# Mutating a minibinder against a bacterial cytochrome c

The target was a cytochrome c from a Betaproteobacteria bacterium, possibly one domain of a larger protein. Cytochromes c are heme proteins best known for carrying electrons.

Target sequence: MKPLRAPSLLLVGALLLLLPRTAAAQNGPDGKALYDRLCKSCHGPAGAQPTPAMVKLMKVQAVTDSAFITKFSEDSLVTILEKGTGSKYMKPYAEKMTREEMVALVKYLKTFERKSGP

The starting design, a 71-residue minibinder: QSAEEIIEVFLDMAEWSDDYEEPYENFKEEFEESKKEKKKIVKELAKAAKKNPDSRAFLEFFKEKIEELLD

Co-folded model of the target and the binder:
């Protein structure tokens, strides 16, 4: 039997759907996904500035702003995530993330050093 | 910090949040100390939810959670 007749486009389409589109996500933590889940509610979507009300109440920082993120090494940002800042609004994440996850999140934040405008 | 200032922050957070549990966990200690403050915030959340349909789900989630602390 030869399944090489006209439906070969369906086999190519199915093969494209089977390509390793999820391989990177399966092999390590997704720093952007961690940011969106754990950080975005207070720090804002990428490129956002905290609102005046948020700054007044929480002293929250623009962590995706290049002028801010350039000031910190990866190791110092991991330490901040592990231990928190002493603020009740930025508590330690050591029980919410593994160290590997914290490193992935910090690497995502550091990508904003090199962005246009960052 | 007044209830109105806190509601303003919640409206901003509602715009940015995909998930409501994590932001609530960051704020819940703000409300655990005073029954009077919890009742005041619940009242202001109800008013804000009526005025702000796009933020209603977030504000009602917080309202229900703070009401549980009153029980």
């Amino acid at each position: 039997m030869k399944p090489l007749r006209a439906p070969s486009l369906l086999l190519v389409g199915a093969l494209l759907l089977l390509l390793p589109r999820t391989a990177a996500a399966q092999n390590g933590p997704d720093g952007k996904a961690l940011y969106d889940r754990l950080c975005k509610s207070c720090h804002g979507p990428a490129g956002a500035q905290p609102t005046p009300a948020m700054v007044k109440l929480m002293k929250v920082q623009a962590v995706t702003d290049s002028a801010f993120i350039t000031k910190f090494s990866e190791d110092s940002l991991v330490t901040i995530l592990e231990k928190g800042t002493g603020s009740k609004y930025m508590k330690p994440y050591a029980e919410k993330m593994t160290r590997e996850e914290m490193v992935a999140l910090v690497k995502y934040l550091k990508t904003f050093e090199r962005k246009s405008g960052p | 910090q007044s209830a109105e200032e806190i509601i303003e922050v919640f409206l901003d957070m509602a715009e940015w949040s995909d998930d409501y549990e994590e932001p609530y966990e960051n704020f819940k200690e703000e409300f655990e100390e005073s029954k009077k403050e919890k009742k005041k915030i619940v009242k202001e959340l109800a008013k804000a939810a009526k005025k702000n349909p796009d933020s209603r789900a977030f504000l009602e989630f917080f309202k229900e959670k703070i009401e549980e602390l009153l029980d």

Every structure and binding outcome here came from computation, and none was measured.

The site on the target combined helices and loops. Ala53, Met54, Leu57 and Met58 offered a nonpolar surface, Ser41 and Thr51 offered hydroxyl groups, and Tyr89 added an aromatic ring. Lys40, Lys56, Lys88, Lys91 and Lys96 supplied positive charge. The binder approached with its first two helices and the loop between them.

## Variant 1: D12Q/P23E/E29D

The D12Q/P23E/E29D mutations were predicted to severely compromise affinity relative to the starting design. In the binder's first helix, Asp12 had hydrogen-bonded to target Thr51, whereas Gln12 only rested against Thr51 and Met54. In the second helix, Glu23 gained a hydrogen bond to target Ser41, but the shorter Asp29 lost the salt bridge to target Lys91. New polar contacts, including a bridge from binder Glu22 to target Arg37, evidently did not compensate.

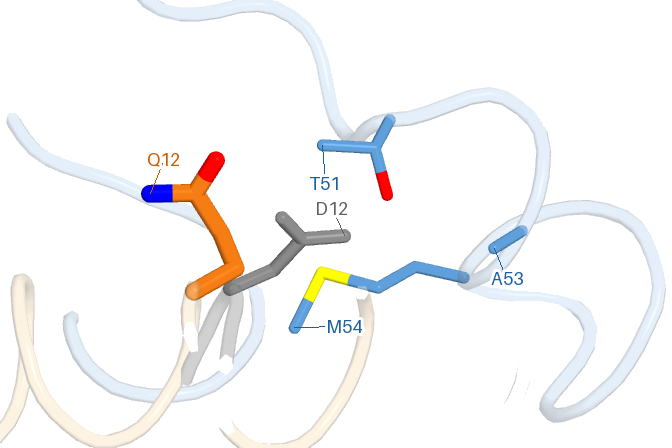
D12Q is shown with the old side chain in gray, the new one in orange, and target Thr51, Ala53 and Met54 in blue. Here and below, any dashes link polar atoms that lie close in one sampled model; the discussion ignores those that don't recur across predictions.

## Variant 2: E5D/D12E/D19F

The binder bearing E5D/D12E/D19F was predicted to engage the target less tightly than the starting design did. Binder Asp5 kept the salt bridge to target Lys56, and Phe19, in the loop, settled against target Arg37. Binder Glu12 preserved the charge of aspartate but lost the hydrogen bond to target Thr51, suggesting that this bond depended on side-chain length. The bridge from binder Glu22 to target Lys96 also disappeared.

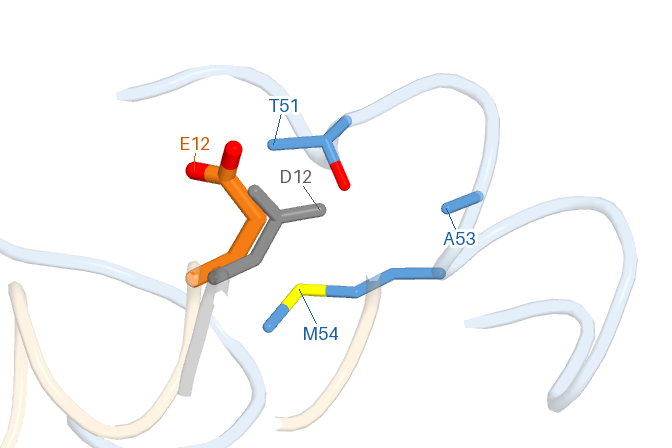
D12E is shown beside target Thr51, Ala53 and Met54.

## Variant 3: Q1M/D12Q/E29Y

Given Q1M/D12Q/E29Y, the binder was expected to bind worse than the starting design. Its N-terminal Met1 reached target Ala53 as well as Leu57, while its Tyr29 lay against target Lys91 without the former salt bridge. Gln12 again lacked the hydrogen bond to target Thr51. That recurring loss made position 12 a suspect, although it had not been changed alone.

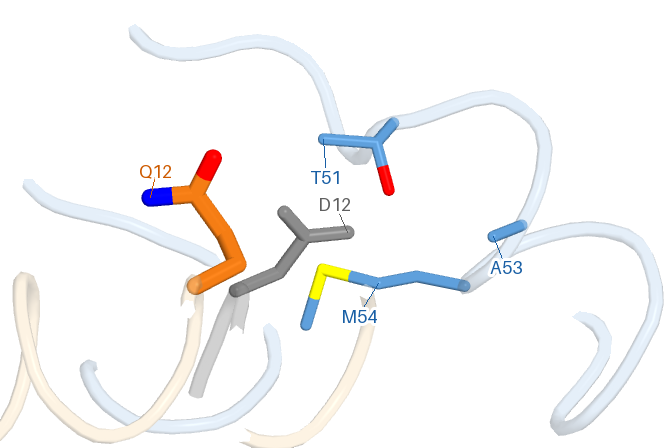
D12Q appears with target Thr51, Ala53 and Met54.

## Variant 4: E5D/D12Y/M13A

Predicted affinity after E5D/D12Y/M13A was sharply reduced from that of the starting design. The variant could not be placed reliably on the target, so its contacts were unknown. Binder Asp12 and Met13 had both touched target Met54, and enlarging one while trimming the other may have spoiled the fit of the first helix.

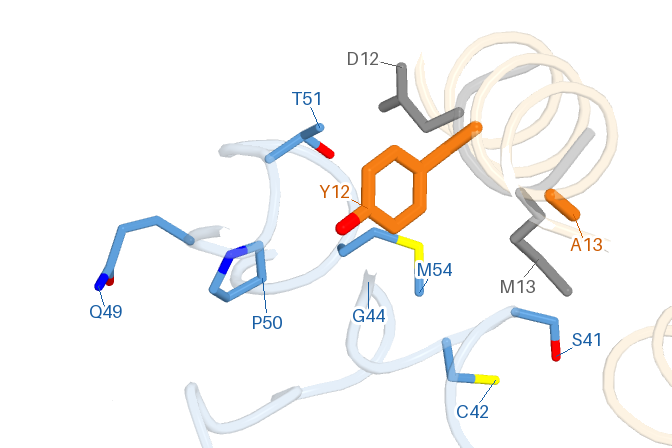
D12Y and M13A are shown with target residues including Ser41, Cys42, Thr51 and Met54.

## Variant 5: N26L/F27S/E30S

The N26L/F27S/E30S mutations cost much of the starting design's predicted affinity. In the binder's second helix, Phe27 had nestled against target Leu57, Met58 and Tyr89, and Glu30 had made a salt bridge to target Lys88 and a hydrogen bond to Tyr89. None of the three new residues held a lasting contact, and the binder shifted on the target. The small serines probably could replace neither the ring's surface nor the carboxylate's charge.

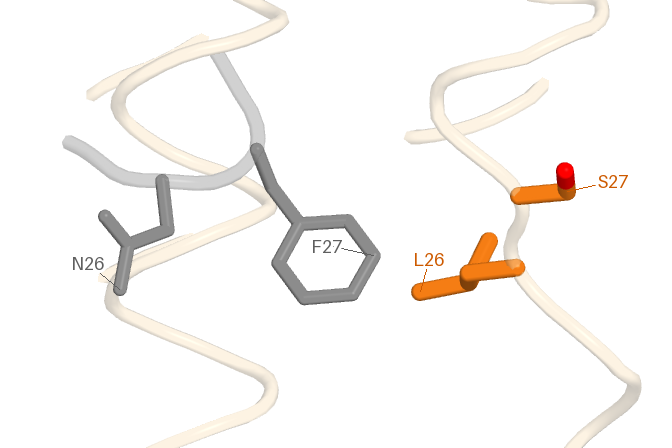
F27S and N26L are shown with the old binder laid onto the new pose and no target residue near enough to draw.

## Variant 6: D18G

The binder bearing D18G was modelled as engaging the target far less tightly than the starting design did. Asp18, in the binder's loop, had formed a salt bridge with target Lys40, and glycine offered nothing in its place. Binder Asp12 also lost its packing against target Thr51 and Met54. This single mutation isolated position 18, though the penalty could have reflected a more flexible loop as well as the missing charge.

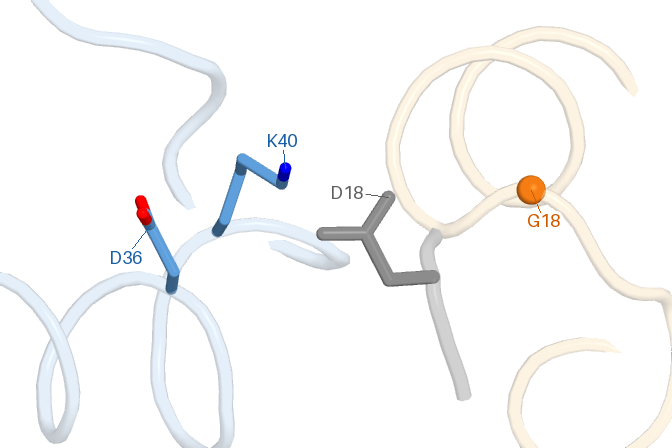
D18G is shown near target Asp36 and Lys40.

## Variant 7: S17P/P23L

With S17P/P23L, the binder was expected to bind much worse than the starting design. Binder Ser17 had hydrogen-bonded to target Ser41, and binder Pro23 had rested against the same residue. No trustworthy arrangement of the new complex emerged. Proline at position 17 removed a hydroxyl and restricted the backbone, while leucine at 23 added bulk, so either could have distorted the turn between the helices.

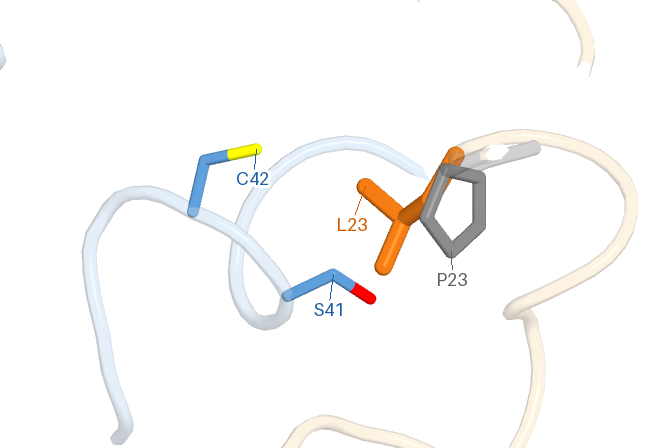
P23L is shown with target Ser41 and Cys42, the variant laid onto the earlier design's pose.

## Variant 8: E22Q/E30D

Predicted affinity after E22Q/E30D improved, and this variant replaced the starting design as the best design so far. In the binder's second helix, Gln22 gave up the salt bridge to target Lys96 but lay against that lysine and Leu38. Binder Asp30 kept the bridge to target Lys88 and the hydrogen bond to Tyr89, and now also packed against the tyrosine. The shorter acid may have allowed a snugger fit, but neither mutation was tested alone.

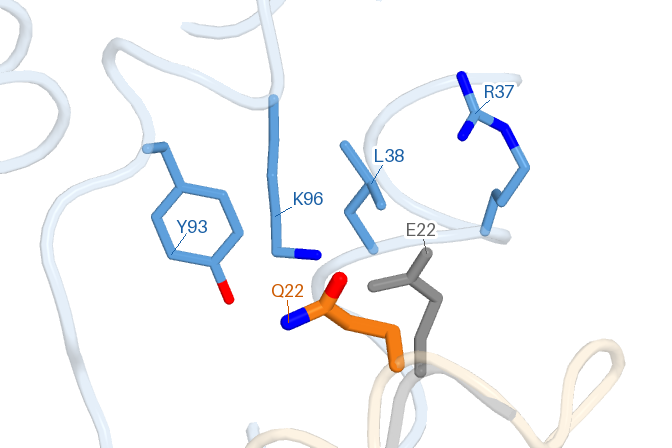
E22Q is shown among target Arg37, Leu38, Tyr93 and Lys96.

## Variant 9: V9I/N26G/E29S

The V9I/N26G/E29S mutations were predicted to compromise affinity relative to the E22Q/E30D design. Binder Ile9 extended valine's contacts with target Ala53, Met54 and Leu57 to include Met58. On the second helix, however, Gly26 and Ser29 only grazed the target, and the bridge to target Lys91 was gone. Glycine at 26 might have loosened the helix where it faced target Tyr89, though the three effects could not be separated.

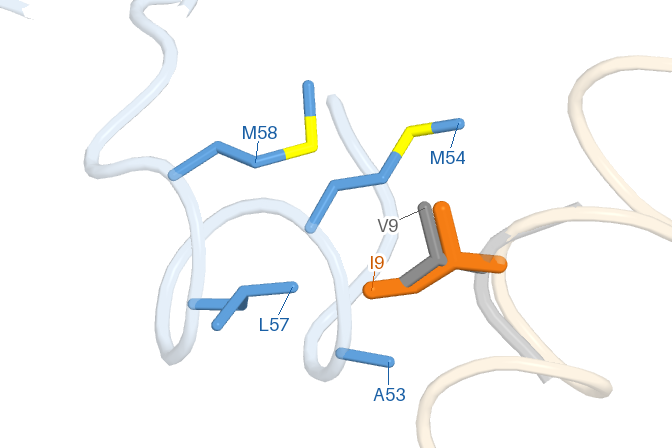
V9I is shown against target Ala53, Met54, Leu57 and Met58.

## Variant 10: D18G

The binder bearing D18G, now alongside E22Q/E30D, was predicted to engage the target less tightly than the best design so far. The salt bridge to target Lys40 vanished again. Binder Ser17 also lost its hydrogen bond to target Ser41, and binder Pro23 its contact with that serine, suggesting that Asp18 helped position the surrounding loop.

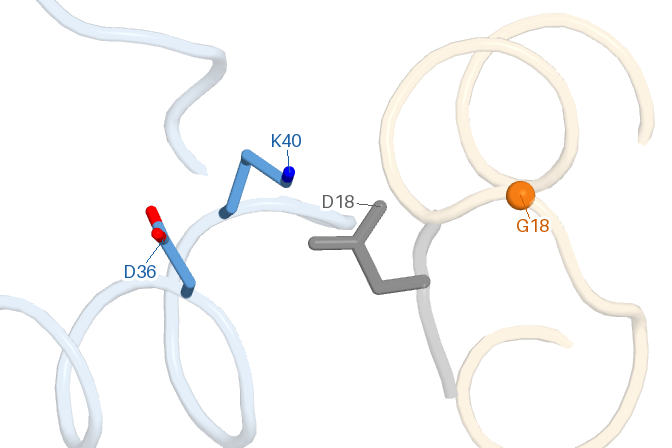
D18G appears beside target Asp36 and Lys40.

## Variant 11: E5N/E25Q

Given E5N/E25Q, the binder was expected to bind worse than the best design so far. Neutral Asn5 lost the salt bridge to target Lys56, and binder Gln1 left target Leu57. Binder position 25 kept its backbone hydrogen bond with target Lys91. The missing charge in the first helix was therefore the likelier cause.

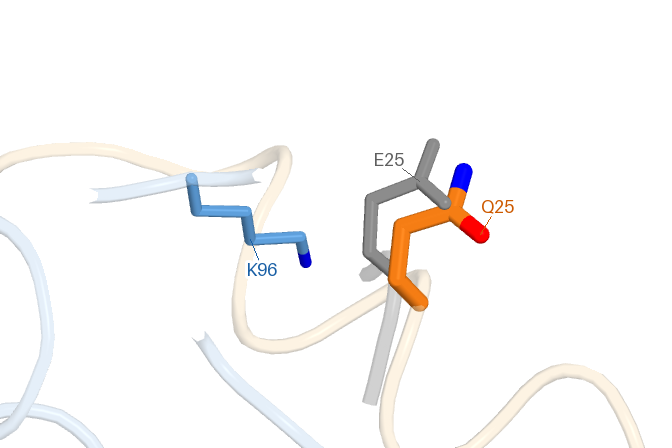
E25Q is shown with target Lys96.

## Variant 12: Q22R/D30H

Computed affinity after Q22R/D30H fell far below that of the best design so far. The binder's placement became too uncertain to read contacts from. Arg22 brought positive charge to a position that had touched target Lys96, and His30 removed the acid paired with target Lys88. Both plausibly suited this lysine-rich surface poorly.

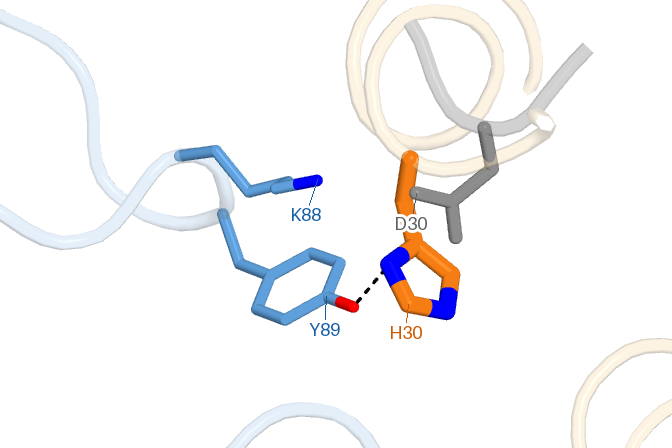
D30H is shown with target Lys88 and Tyr89.

## Variant 13: N26I

The N26I mutation was predicted to boost affinity, and it joined E22Q/E30D in the best design so far. Binder Asn26 had only brushed target Cys42, Lys88, Tyr89, Lys91 and Tyr93. Isoleucine sat steadily against Tyr89, probably because a branched hydrocarbon complemented the aromatic ring better than a polar amide did. Binder Gln22 also gained a hydrogen bond to the backbone of target Leu38.

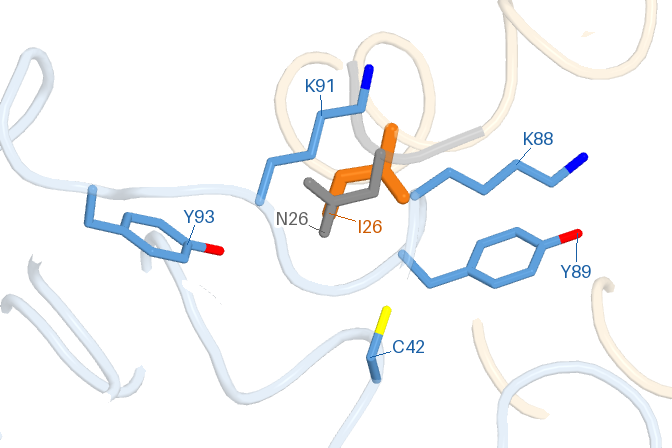
N26I is shown among target Cys42, Lys88, Tyr89, Lys91 and Tyr93.

## Variant 14: F27L

The binder bearing F27L was predicted to engage the target far less tightly than the best design so far. Binder Phe27 had spanned target Leu57, Met58 and Tyr89, whereas leucine scarcely reached Leu57 and Tyr89. The neighboring Ile26 also lost its hold on target Tyr89. Being hydrophobic was apparently insufficient without the ring's reach and flat surface.

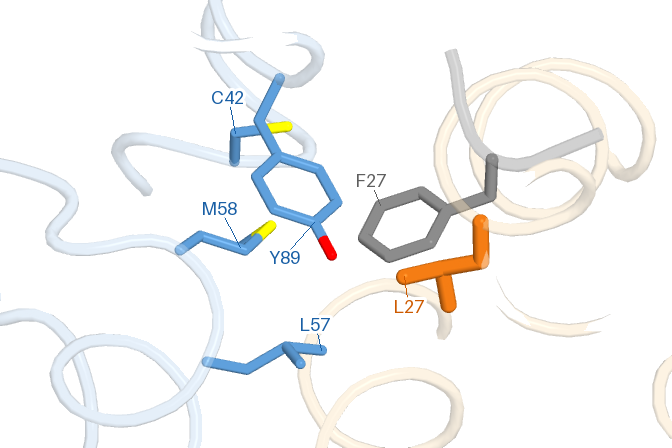
F27L is shown with target Cys42, Leu57, Met58 and Tyr89.

## Variant 15: L11I/E29G/D71Q

With L11I/E29G/D71Q, the binder was expected to bind better than the best design so far, and all three mutations were carried forward. Binder positions 11 and 71 made no lasting target contact before or after, and Gly29 gave up the salt bridge to target Lys91. The only new contact was between binder Trp16 and target Pro50. These contacts did not readily explain the gain, but the Lys91 bridge was evidently dispensable here.

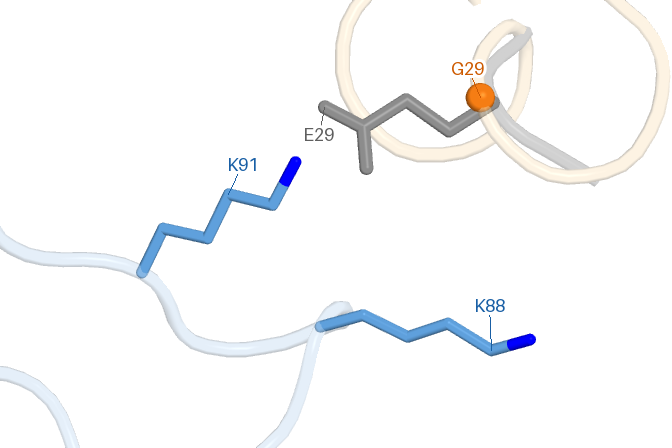
E29G is shown near target Lys88 and Lys91.

## Variant 16: F27L

Predicted affinity after F27L, made this time on the design carrying L11I/E29G/D71Q, was again greatly reduced. Binder Leu27 merely skimmed target Leu57, Met58 and Tyr89. Binder Ile26 kept its contact this time, which pointed to the lost ring itself as the common cause.

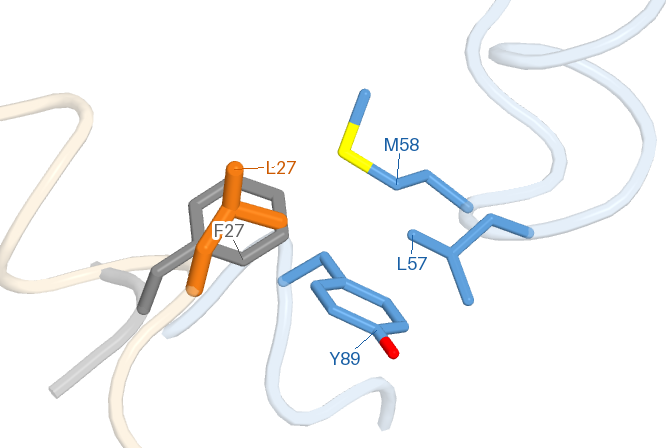
F27L appears beside target Leu57, Met58 and Tyr89.

## Variant 17: F27Y

The F27Y mutation was predicted to severely compromise affinity relative to the best design so far. Binder Tyr27 still lay against target Leu57, Met58 and Tyr89, so the contacts did not account for the result. One possibility was that the added hydroxyl sat in nonpolar surroundings without a hydrogen-bonding partner.

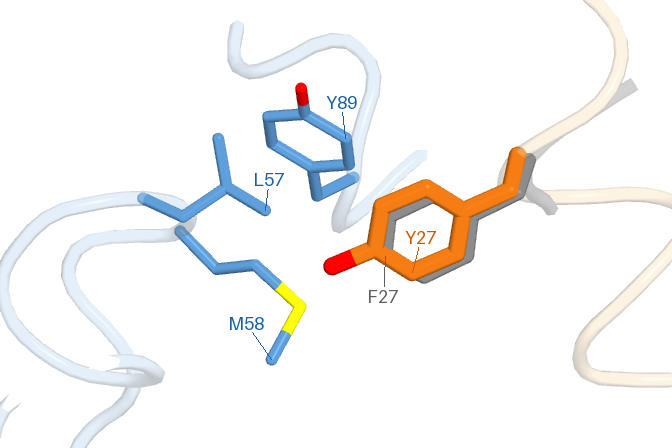
F27Y is shown against target Leu57, Met58 and Tyr89.

## The final design

The best design overall was variant 15, which carried L11I/E22Q/N26I/E29G/E30D/D71Q. It was predicted to bind far better than the starting design, with a confidently modelled interface.

Final sequence: QSAEEIIEVFIDMAEWSDDYEQPYEIFKGDFEESKKEKKKIVKELAKAAKKNPDSRAFLEFFKEKIEELLQ

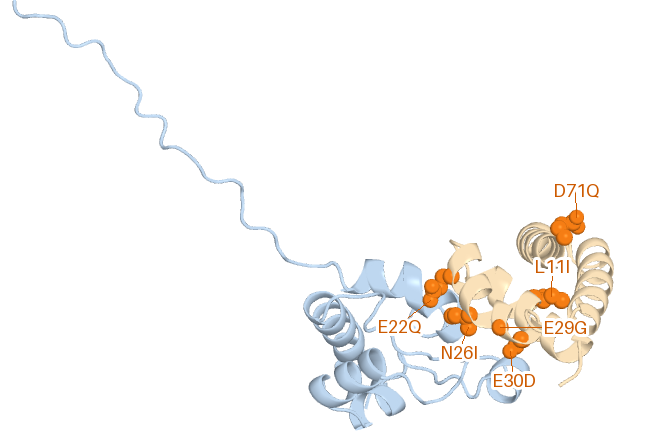
The whole final complex is shown with the target in pale blue, the binder in pale orange, and side chains that differ from the start as orange spheres.

## What this target wants from a binder

The clearest preferences came from single mutations. The predictions favored phenylalanine at binder position 27 against target Leu57, Met58 and Tyr89, isoleucine at 26 against Tyr89, and aspartate at 18 opposite target Lys40.

Combined mutations gave more tentative support to binder Asp12 bonded to target Thr51, an acid at position 5 facing target Lys56, and Asp30 meeting target Lys88 and Tyr89. They also favored binder Gln22, which finished with hydrogen bonds to target Tyr93, Lys96 and the Leu38 backbone. The final binder kept Val9 on the nonpolar patch and Ser17 and Pro23 at target Ser41. Its Trp16 lay broadly across the target from Ser41 to Met54, but was never varied.

The predictions disfavored leucine or tyrosine at binder position 27 and glycine at 18. They also disfavored combinations that replaced Asp12 or Pro23, or that removed the acids facing target Lys56 and Lys88.